Ribosome-binding factor A is a bacterial protein that helps the small ribosomal subunit mature. The site targeted here combined a C-terminal helix, whose hydrophobic side chains were flanked by charged ones, with a basic patch on the N-terminal helix and a neighbouring strand.

Target sequence: MAEGRRVKRYADLIKRVVSEVIEFKLNDPNKGMVTLTRVKVSPDLRIATIYYTVLGDEKQRAKTKEVLNRSRSFIRSEIKPFITSRWLPELRFFYDETMDYAERIDSLLKSIKNDADSEEE

Starting binder sequence: SRLRELMDKLESLRAQFHEAMDEWFGLDDEDGDDEDLDAKDARLRRRLRDLYDQAMDTLAEVIEEMRQ

Predicted complex (target, then binder):
Amino acid sequence: MAEGRRVKRYADLIKRVVSEVIEFKLNDPNKGMVTLTRVKVSPDLRIATIYYTVLGDEKQRAKTKEVLNRSRSFIRSEIKPFITSRWLPELRFFYDETMDYAERIDSLLKSIKNDADSEEE
Amino acid sequence: SRLRELMDKLESLRAQFHEAMDEWFGLDDEDGDDEDLDAKDARLRRRLRDLYDQAMDTLAEVIEEMRQ
């Protein structure tokens, strides 16, 4: 219980500070509109697994992945003042496809409803 | 009609998907061991994918029905 809450509080901190660095400190035009969806931290606090989504198509997704991967050292450096633990974690970025599913379902249903109404006329 | 039944099913799947999404986002507010939360996350991600696959299958049936 206490260990899991410590890990969860640390993950919440990482999510907040990494989000701020990406939005306000990372000055790469190819980064895109990034949103972090979840952060998981290893029990020893040495690895932060960061899930993200980005607005745009597959080309933007690929650009964002490249930017985040090559910017890991910069992002780690920028979050360091906020980290009180013994170790500054390694950052691992993974695209979160789940948000794509939601948008696609909603968009396609709207489109099909419009076509179905037209067929009845 | 068959088309209306398929559209109702698709809307039901959409509603179930969004409900599962809400539960998945709500994991951030849950108390518990990190291992238990990881298991819930994995289960919810699998359910979300399953609901998505079902929605895409139902969409294919809608498209085929509209062609008739």
């Amino acid at each position: 219980m206490a260990e899991g809450r410590r890990v969860k509080r640390y993950a919440d901190l990482i999510k907040r500070v990494v989000s701020e660095v990406i939005e306000f400190k990372l000055n790469d035009p190819n980064k895109g509109m990034v949103t972090l969806t979840r952060v998981k931290v290893s029990p020893d606090l040495r690895i932060a697994t960061i899930y993200y989504t980005v607005l745009g198509d597959e080309k933007q997704r690929a650009k964002t992945k490249e930017v985040l991967n090559r910017s890991r050292s910069f992002i780690r450096s920028e979050i360091k003042p906020f980290i009180t633990s013994r170790w500054l974690p390694e950052l691992r970025f993974f695209y979160d496809e789940t948000m794509d599913y939601a948008e696609r379902i909603d968009s396609l249903l709207k489109s099909i409803k419009n076509d179905a109404d037209s067929e009845e006329e | 009609s068959r088309l209306r039944e398929l559209m109702d099913k698709l809307e039901s799947l959409r509603a179930q998907f969004h409900e599962a999404m809400d539960e998945w986002f709500g994991l951030d507010d849950e108390d518990g061991d990190d291992e238990d939360l990881d298991a819930k996350d994995a289960r919810l991600r699998r359910r979300l994918r399953d609901l998505y696959d079902q929605a895409m299958d139902t969409l294919a049936e809608v498209i085929e029905e509209m062609r008739q």

All structures and binding outcomes described here were computed by a model, not measured.

The binder was a 68-residue pair of helices. Its F17, Y52 and L59 lay along the target's C-terminal helix, from Y101 to I112, while its D28 and D41 formed salt bridges with target K15 and R38. Each design added edits to the best binder so far, called the template, and was compared with it. The starting binder was the first template.

## Design 1: W24N and Y52M

In the W24N and Y52M variant, the predicted interaction with the target was weakened. Binder W24 had rested against target D96 and T98, and binder Y52 against target Y101, R104 and I105. The model could not place the variant reliably. Losing broad aromatic surfaces was a plausible cause, but neither edit could be blamed alone.

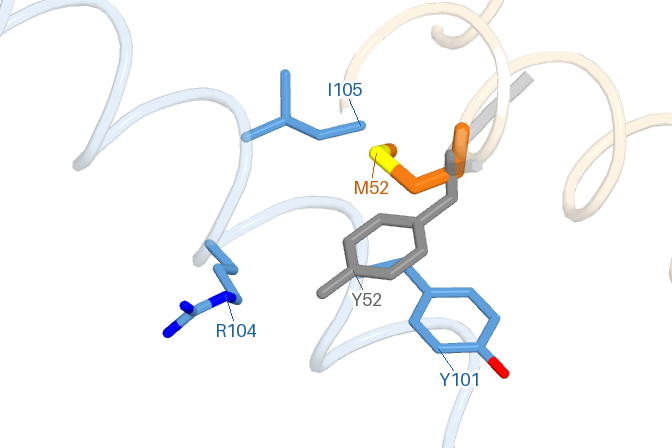
Y52M overlaid on the template's pose, with the old side chain in gray, the new one in orange and target Y101, R104 and I105 in blue. Only one of the repeated predictions is pictured each time, with dashes for its possible hydrogen bonds; the description keeps to bonds found in a majority of the models.

## Design 2: M7Y and L48N

With M7Y and L48N, affinity for the target was expected to decrease. Binder M7 had leaned on target I112, while binder L48 only grazed target T98. No dependable arrangement of the complex emerged. A rigid ring may have fitted less easily than flexible methionine, or asparagine may have destabilized the second helix.

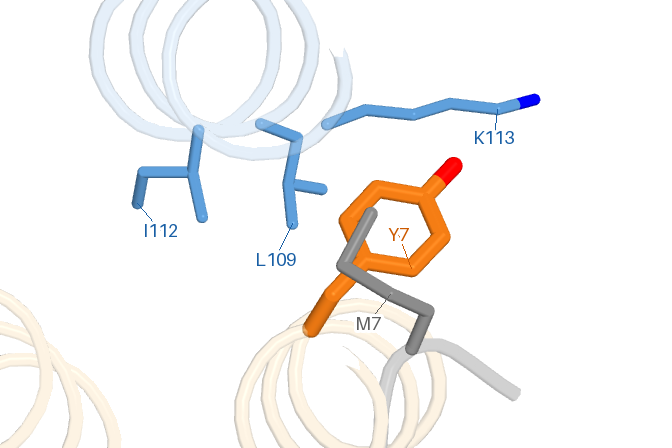
M7Y beside target L109, I112 and K113.

## Design 3: D28M and L48G

According to the structural model, D28M with L48G decreased binding to the target. Binder D28 had made a salt bridge with target K15 and a backbone hydrogen bond to target K8. Methionine removed that charge, and glycine, which tends to loosen helices, replaced a leucine with little target contact. Either could have mattered, as the variant's placement was too uncertain to interpret.

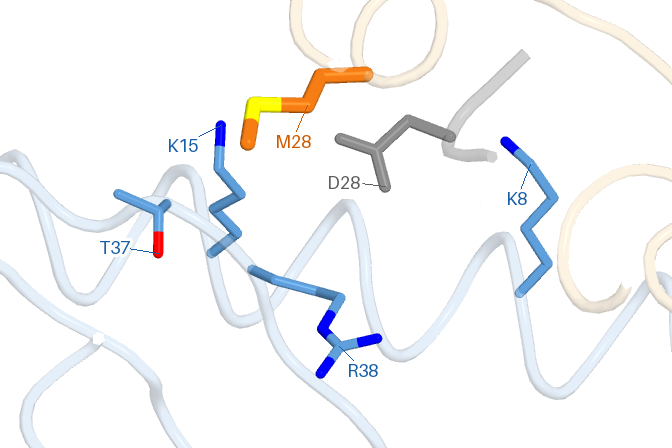
D28M with target K8, K15, T37 and R38.

## Design 4: L48F and M56A

In the L48F and M56A variant, the modelled interaction was weakened. Binder M56 had covered target L108, which alanine would struggle to reach, and phenylalanine added bulk at the interface's edge near target T98. The model settled on no trustworthy complex, so lost packing and crowding could not be told apart.

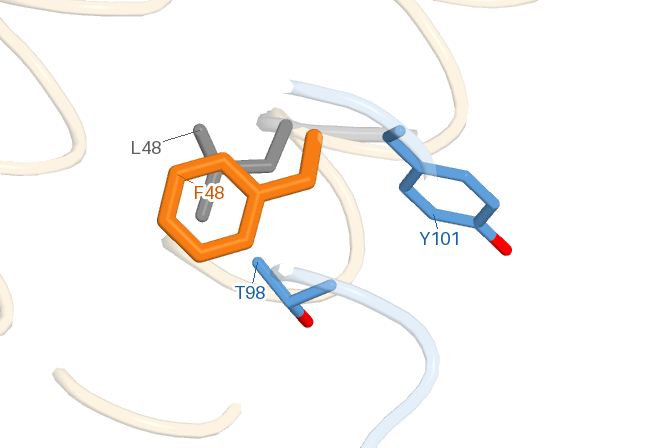
L48F overlaid on the template's pose, near target T98 and Y101.

## Design 5: R14H and F25D

With R14H and F25D, affinity was predicted to fall. Binder R14 had lain along target I105 and L109 while pairing its charge with target D106, and binder F25 had contacted target M99. The variant had no reliable placement. Shorter, mostly neutral histidine probably could not do both of arginine's jobs, and aspartate would be a poor partner for methionine.

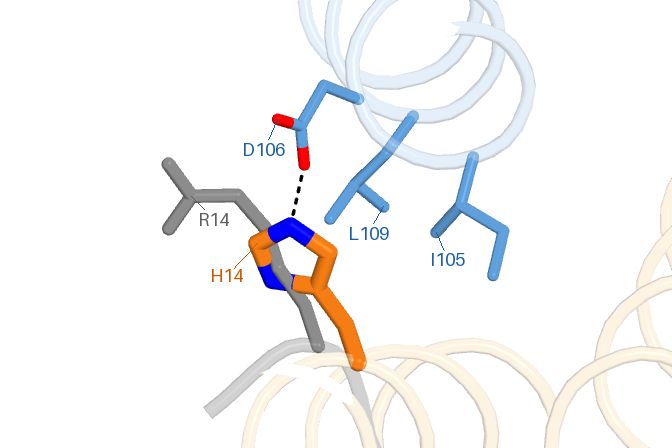
R14H beside target I105, D106 and L109.

## Design 6: L27Q and D34G

According to the model, L27Q with D34G left binding essentially unaffected. Binder L27 had brushed target K8 and R38, and binder D34 had sat against target G4, but neither replacement held a contact. Salt bridges to target K15 and D96 disappeared, perhaps offset by a new hydrogen bond from binder W24 to target D96. The edits were not carried forward.

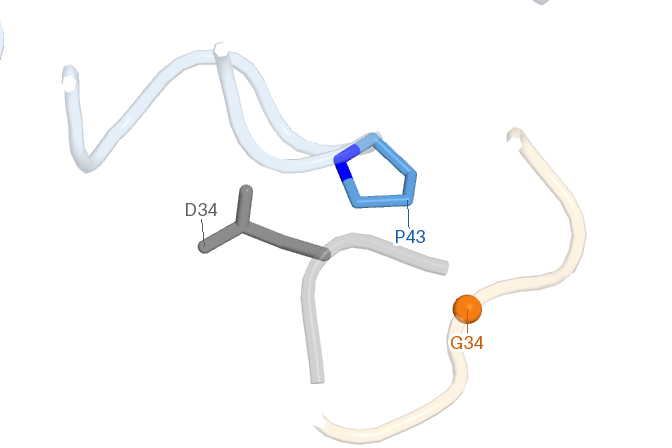
D34G near target P43, with the old binder overlaid on the new pose.

## Design 7: R14K and D29W

In the R14K and D29W variant, the computed interaction was weakened. Lysine kept the charge that had faced target D106 but lacked arginine's flat, hydrogen-bonding guanidinium group. Tryptophan replaced an acid that had only skimmed target K8. With no credible pose to inspect, a specific need for arginine remained only a possibility.

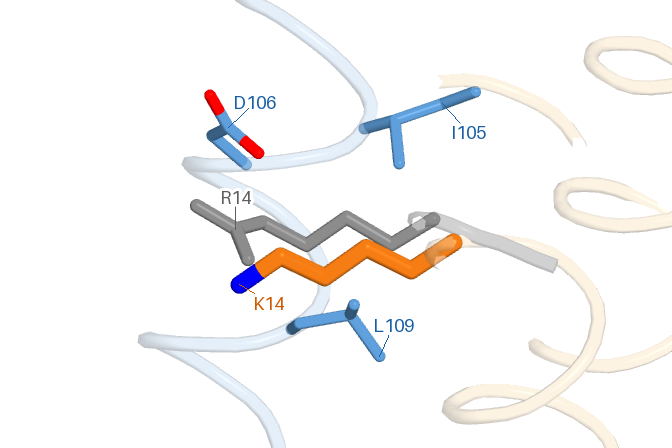
R14K beside target I105, D106 and L109.

## Design 8: L10G and D34Y

With L10G and D34Y, affinity was expected to increase. Binder G10 gave up leucine's contact with target L109, but binder E11 and L59 now met that residue. Binder Y34 reached target P43, where aspartate had touched target G4. Aromatic rings sit well against proline, which may explain the gain, although the edits were not separated. This design became the template, despite losing salt bridges to target K15 and D96.

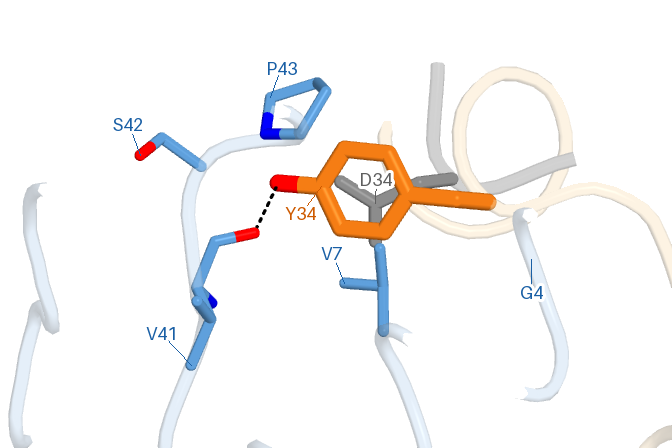
D34Y among target G4, V7, V41, S42 and P43.

## Design 9: L27E and R45Y

According to the model, L27E with R45Y left binding about the same. Binder R45 had hardly engaged the target in this template, whereas Y45 hydrogen-bonded to target E97 and Y101 and lay against T98. Binder E27 stayed peripheral, and binder M21 lost target A102. The added contacts brought no clear net benefit, so the template was retained.

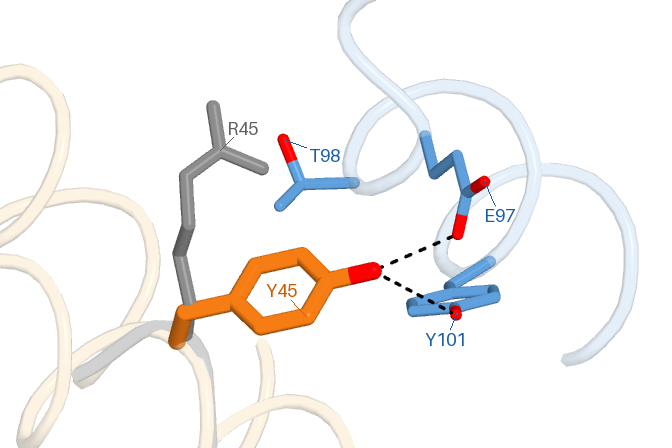
R45Y with target E97, T98 and Y101, the old binder overlaid on the new pose.

## Design 10: E11Y and Y52M

In the E11Y and Y52M variant, the predicted interaction was greatly weakened. Binder Y11 still touched target L109 but lost glutamate's salt bridge with target K113. Binder M52 kept tyrosine's neighbours, while binder M21 lost target M99. The missing charge pair was one suspect, though methionine may also have filled the ring's space poorly, as was possible in design 1.

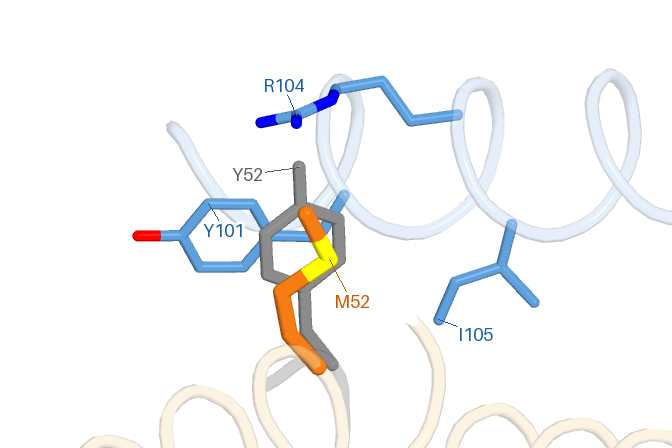
Y52M against target Y101, R104 and I105.

## Design 11: M21E and Y52F

With M21E and Y52F, affinity was predicted to decrease. Binder M21 had nestled among target T98, M99 and A102, but glutamate made only glancing contact with T98 and A102. Binder F52 preserved tyrosine's packing. The likelier cause was therefore the charge introduced beside a largely nonpolar patch.

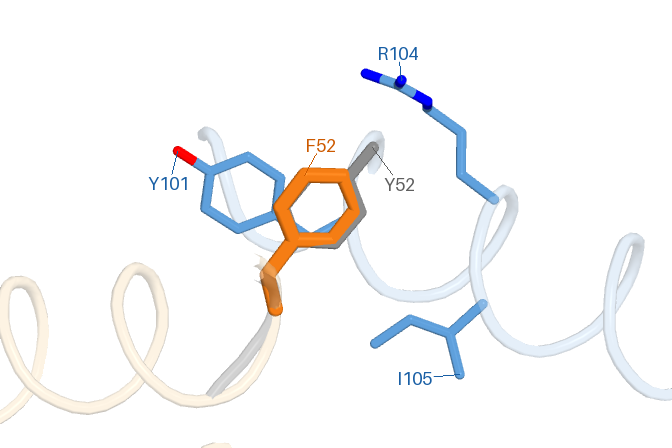
Y52F with target Y101, R104 and I105, the old binder overlaid on the new pose.

## Design 12: F25Y and R49K

According to the model, F25Y with R49K greatly increased binding. Binder Y25 kept phenylalanine's contact with target M99, extended to target R38 and D96, and hydrogen-bonded to D96. Binder K49 settled against target Y101, which arginine had only brushed. The new hydroxyl and the closer lysine may both have helped, and both edits entered the template.

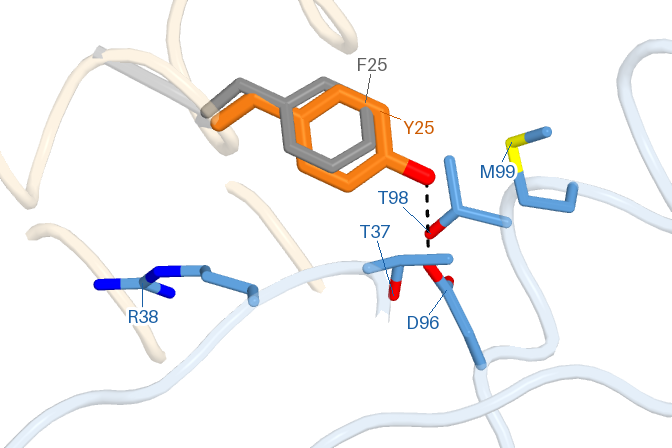
F25Y with target T37, R38, D96, T98 and M99, the old binder overlaid on the new pose.

## Design 13: F17K and Y25F

In the F17K and Y25F variant, the modelled interaction was weakened. Binder F17 had spanned target T98, Y101, A102 and I105. Lysine kept only I105, adding a salt bridge with target D106, and binder F25 held no lasting contact. The whole binder shifted, suggesting that the ring at position 17 had helped seat it, although the reversal at position 25 may have contributed.

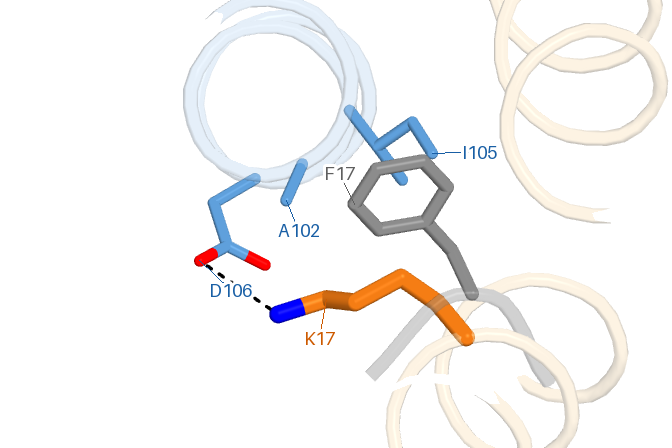
F17K with target A102, I105 and D106, the old binder overlaid on the new pose.

## Design 14: A55L and M56L

With A55L and M56L, affinity was expected to drop. Binder L55 touched target I105, as alanine had. Binder M56 had reached target I105 and L108, whereas L56 scarcely met L108. Extra bulk at position 55, next to a branched side chain at 56, may have spoiled the fit between the two proteins' helices.

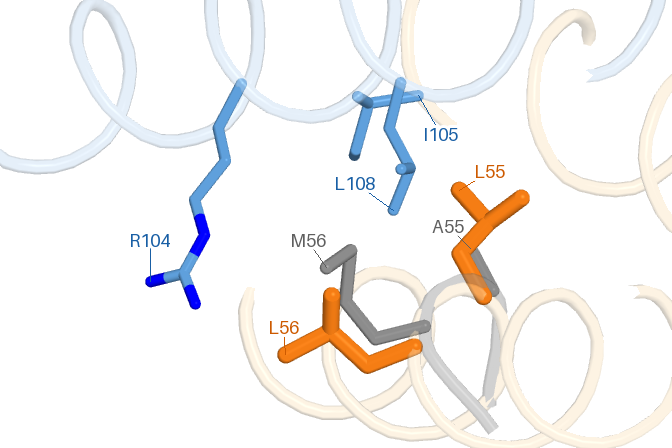
A55L and M56L beside target R104, I105 and L108.

## Design 15: Y52F and V62I

According to the model, Y52F with V62I left binding largely unchanged. Binder F52 lost a hydrogen bond to target R104 but still lay against target Y101, R104 and I105, and binder I62 met target I112 as valine had. The hydroxyl thus seemed dispensable, which also pointed toward M21E in design 11. The template stayed the same.

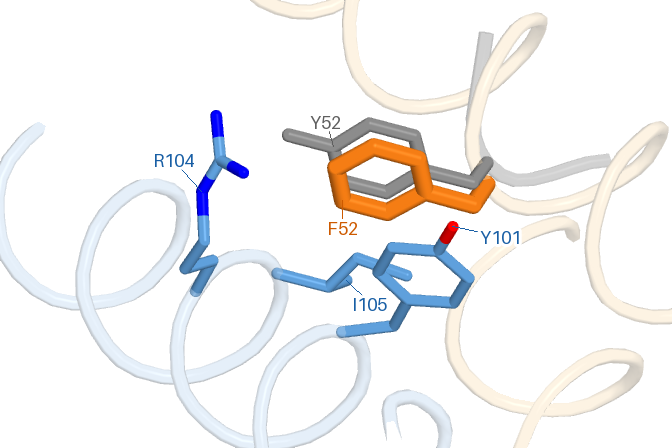
Y52F against target Y101, R104 and I105.

## Design 16: R45W and M56A

In the R45W and M56A variant, the predicted interaction was preserved. Binder W45 lay on target E97 and T98, where arginine had only grazed target Y51. Binder A56 lost most of methionine's contact with target I105 and L108. The gain may have balanced the loss, or methionine may have mattered little. Neither edit was kept.

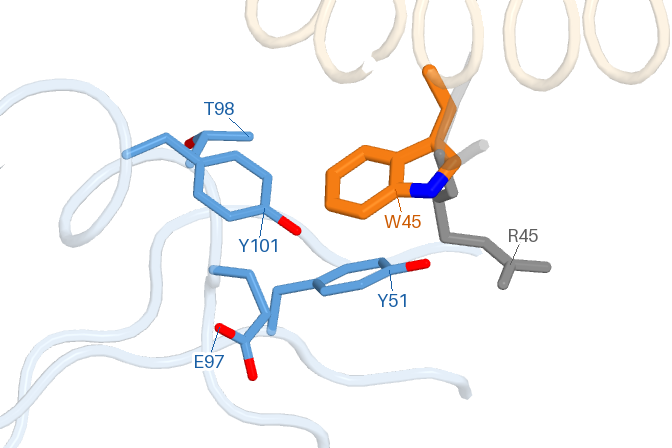
R45W with target Y51, E97, T98 and Y101.

## Design 17: Y25L and D31E

With Y25L and D31E, affinity was predicted to increase. Binder L25 gave up tyrosine's contacts with target R38 and D96 and only skimmed M99, while loop position 31 had no stable contact before or after. These local changes did not explain the result. Elsewhere, binder W24 gained target T98 and M99, and binder D28 regained its salt bridge with target K15, so the benefit may have been indirect. Both edits were kept.

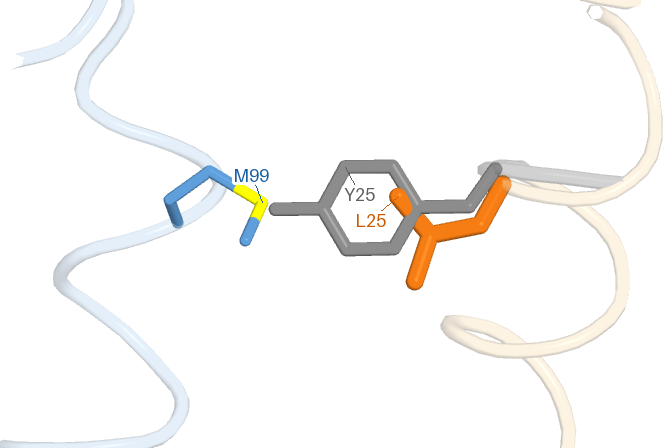
Y25L near target M99, with the old binder overlaid on the new pose.

## The best design and what the target wanted

Design 17 was the best overall, with predicted binding far better than the start's. It differed from the start by L10G, F25L, D31E, D34Y and R49K.

Final binder sequence: SRLRELMDKGESLRAQFHEAMDEWLGLDDEEGDYEDLDAKDARLRRRLKDLYDQAMDTLAEVIEEMRQ

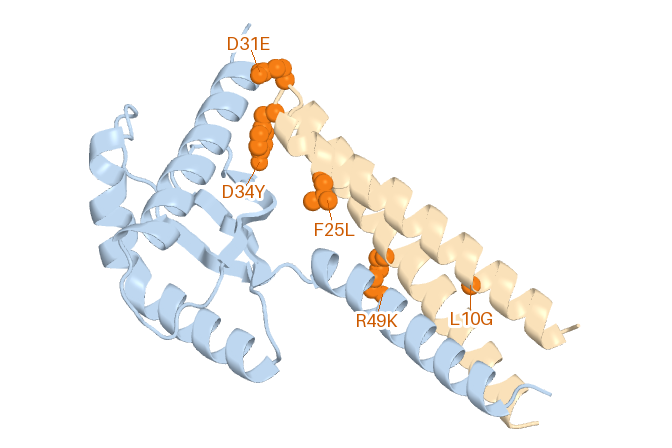
The final complex, with the target in pale blue, the binder in pale orange and side chains that differ from the start as orange spheres.

The predictions favored a continuous nonpolar face along the target's C-terminal helix. Binder F17 and an aromatic ring at position 52, either tyrosine or phenylalanine, covered target Y101 and I105. Binder M21 and W24 met target T98, while binder M7, M56, L59 and V62 continued the face toward target L108 and I112. Complementary charges lined it, with binder R14 opposite target D106 and binder E11 opposite target K113.

At the basic patch, the favored design set acidic binder residues D28, D38 and D41 against target K15, R38 and K40. Binder Y34 ended up among target G4, V7, K8 and V41, hydrogen-bonding to the backbone of G4 and V41. Binder position 25 did well with tyrosine or leucine, and position 49 with lysine, while positions 27 and 45 tolerated varied side chains.

Because edits came in pairs, the warnings remained inferences. The predictions argued against adding charge at binder positions 17, 21 or 25, removing the rings at 24 or 52, disturbing the salt bridges from 11 or 14, replacing L48, or placing leucines at both 55 and 56.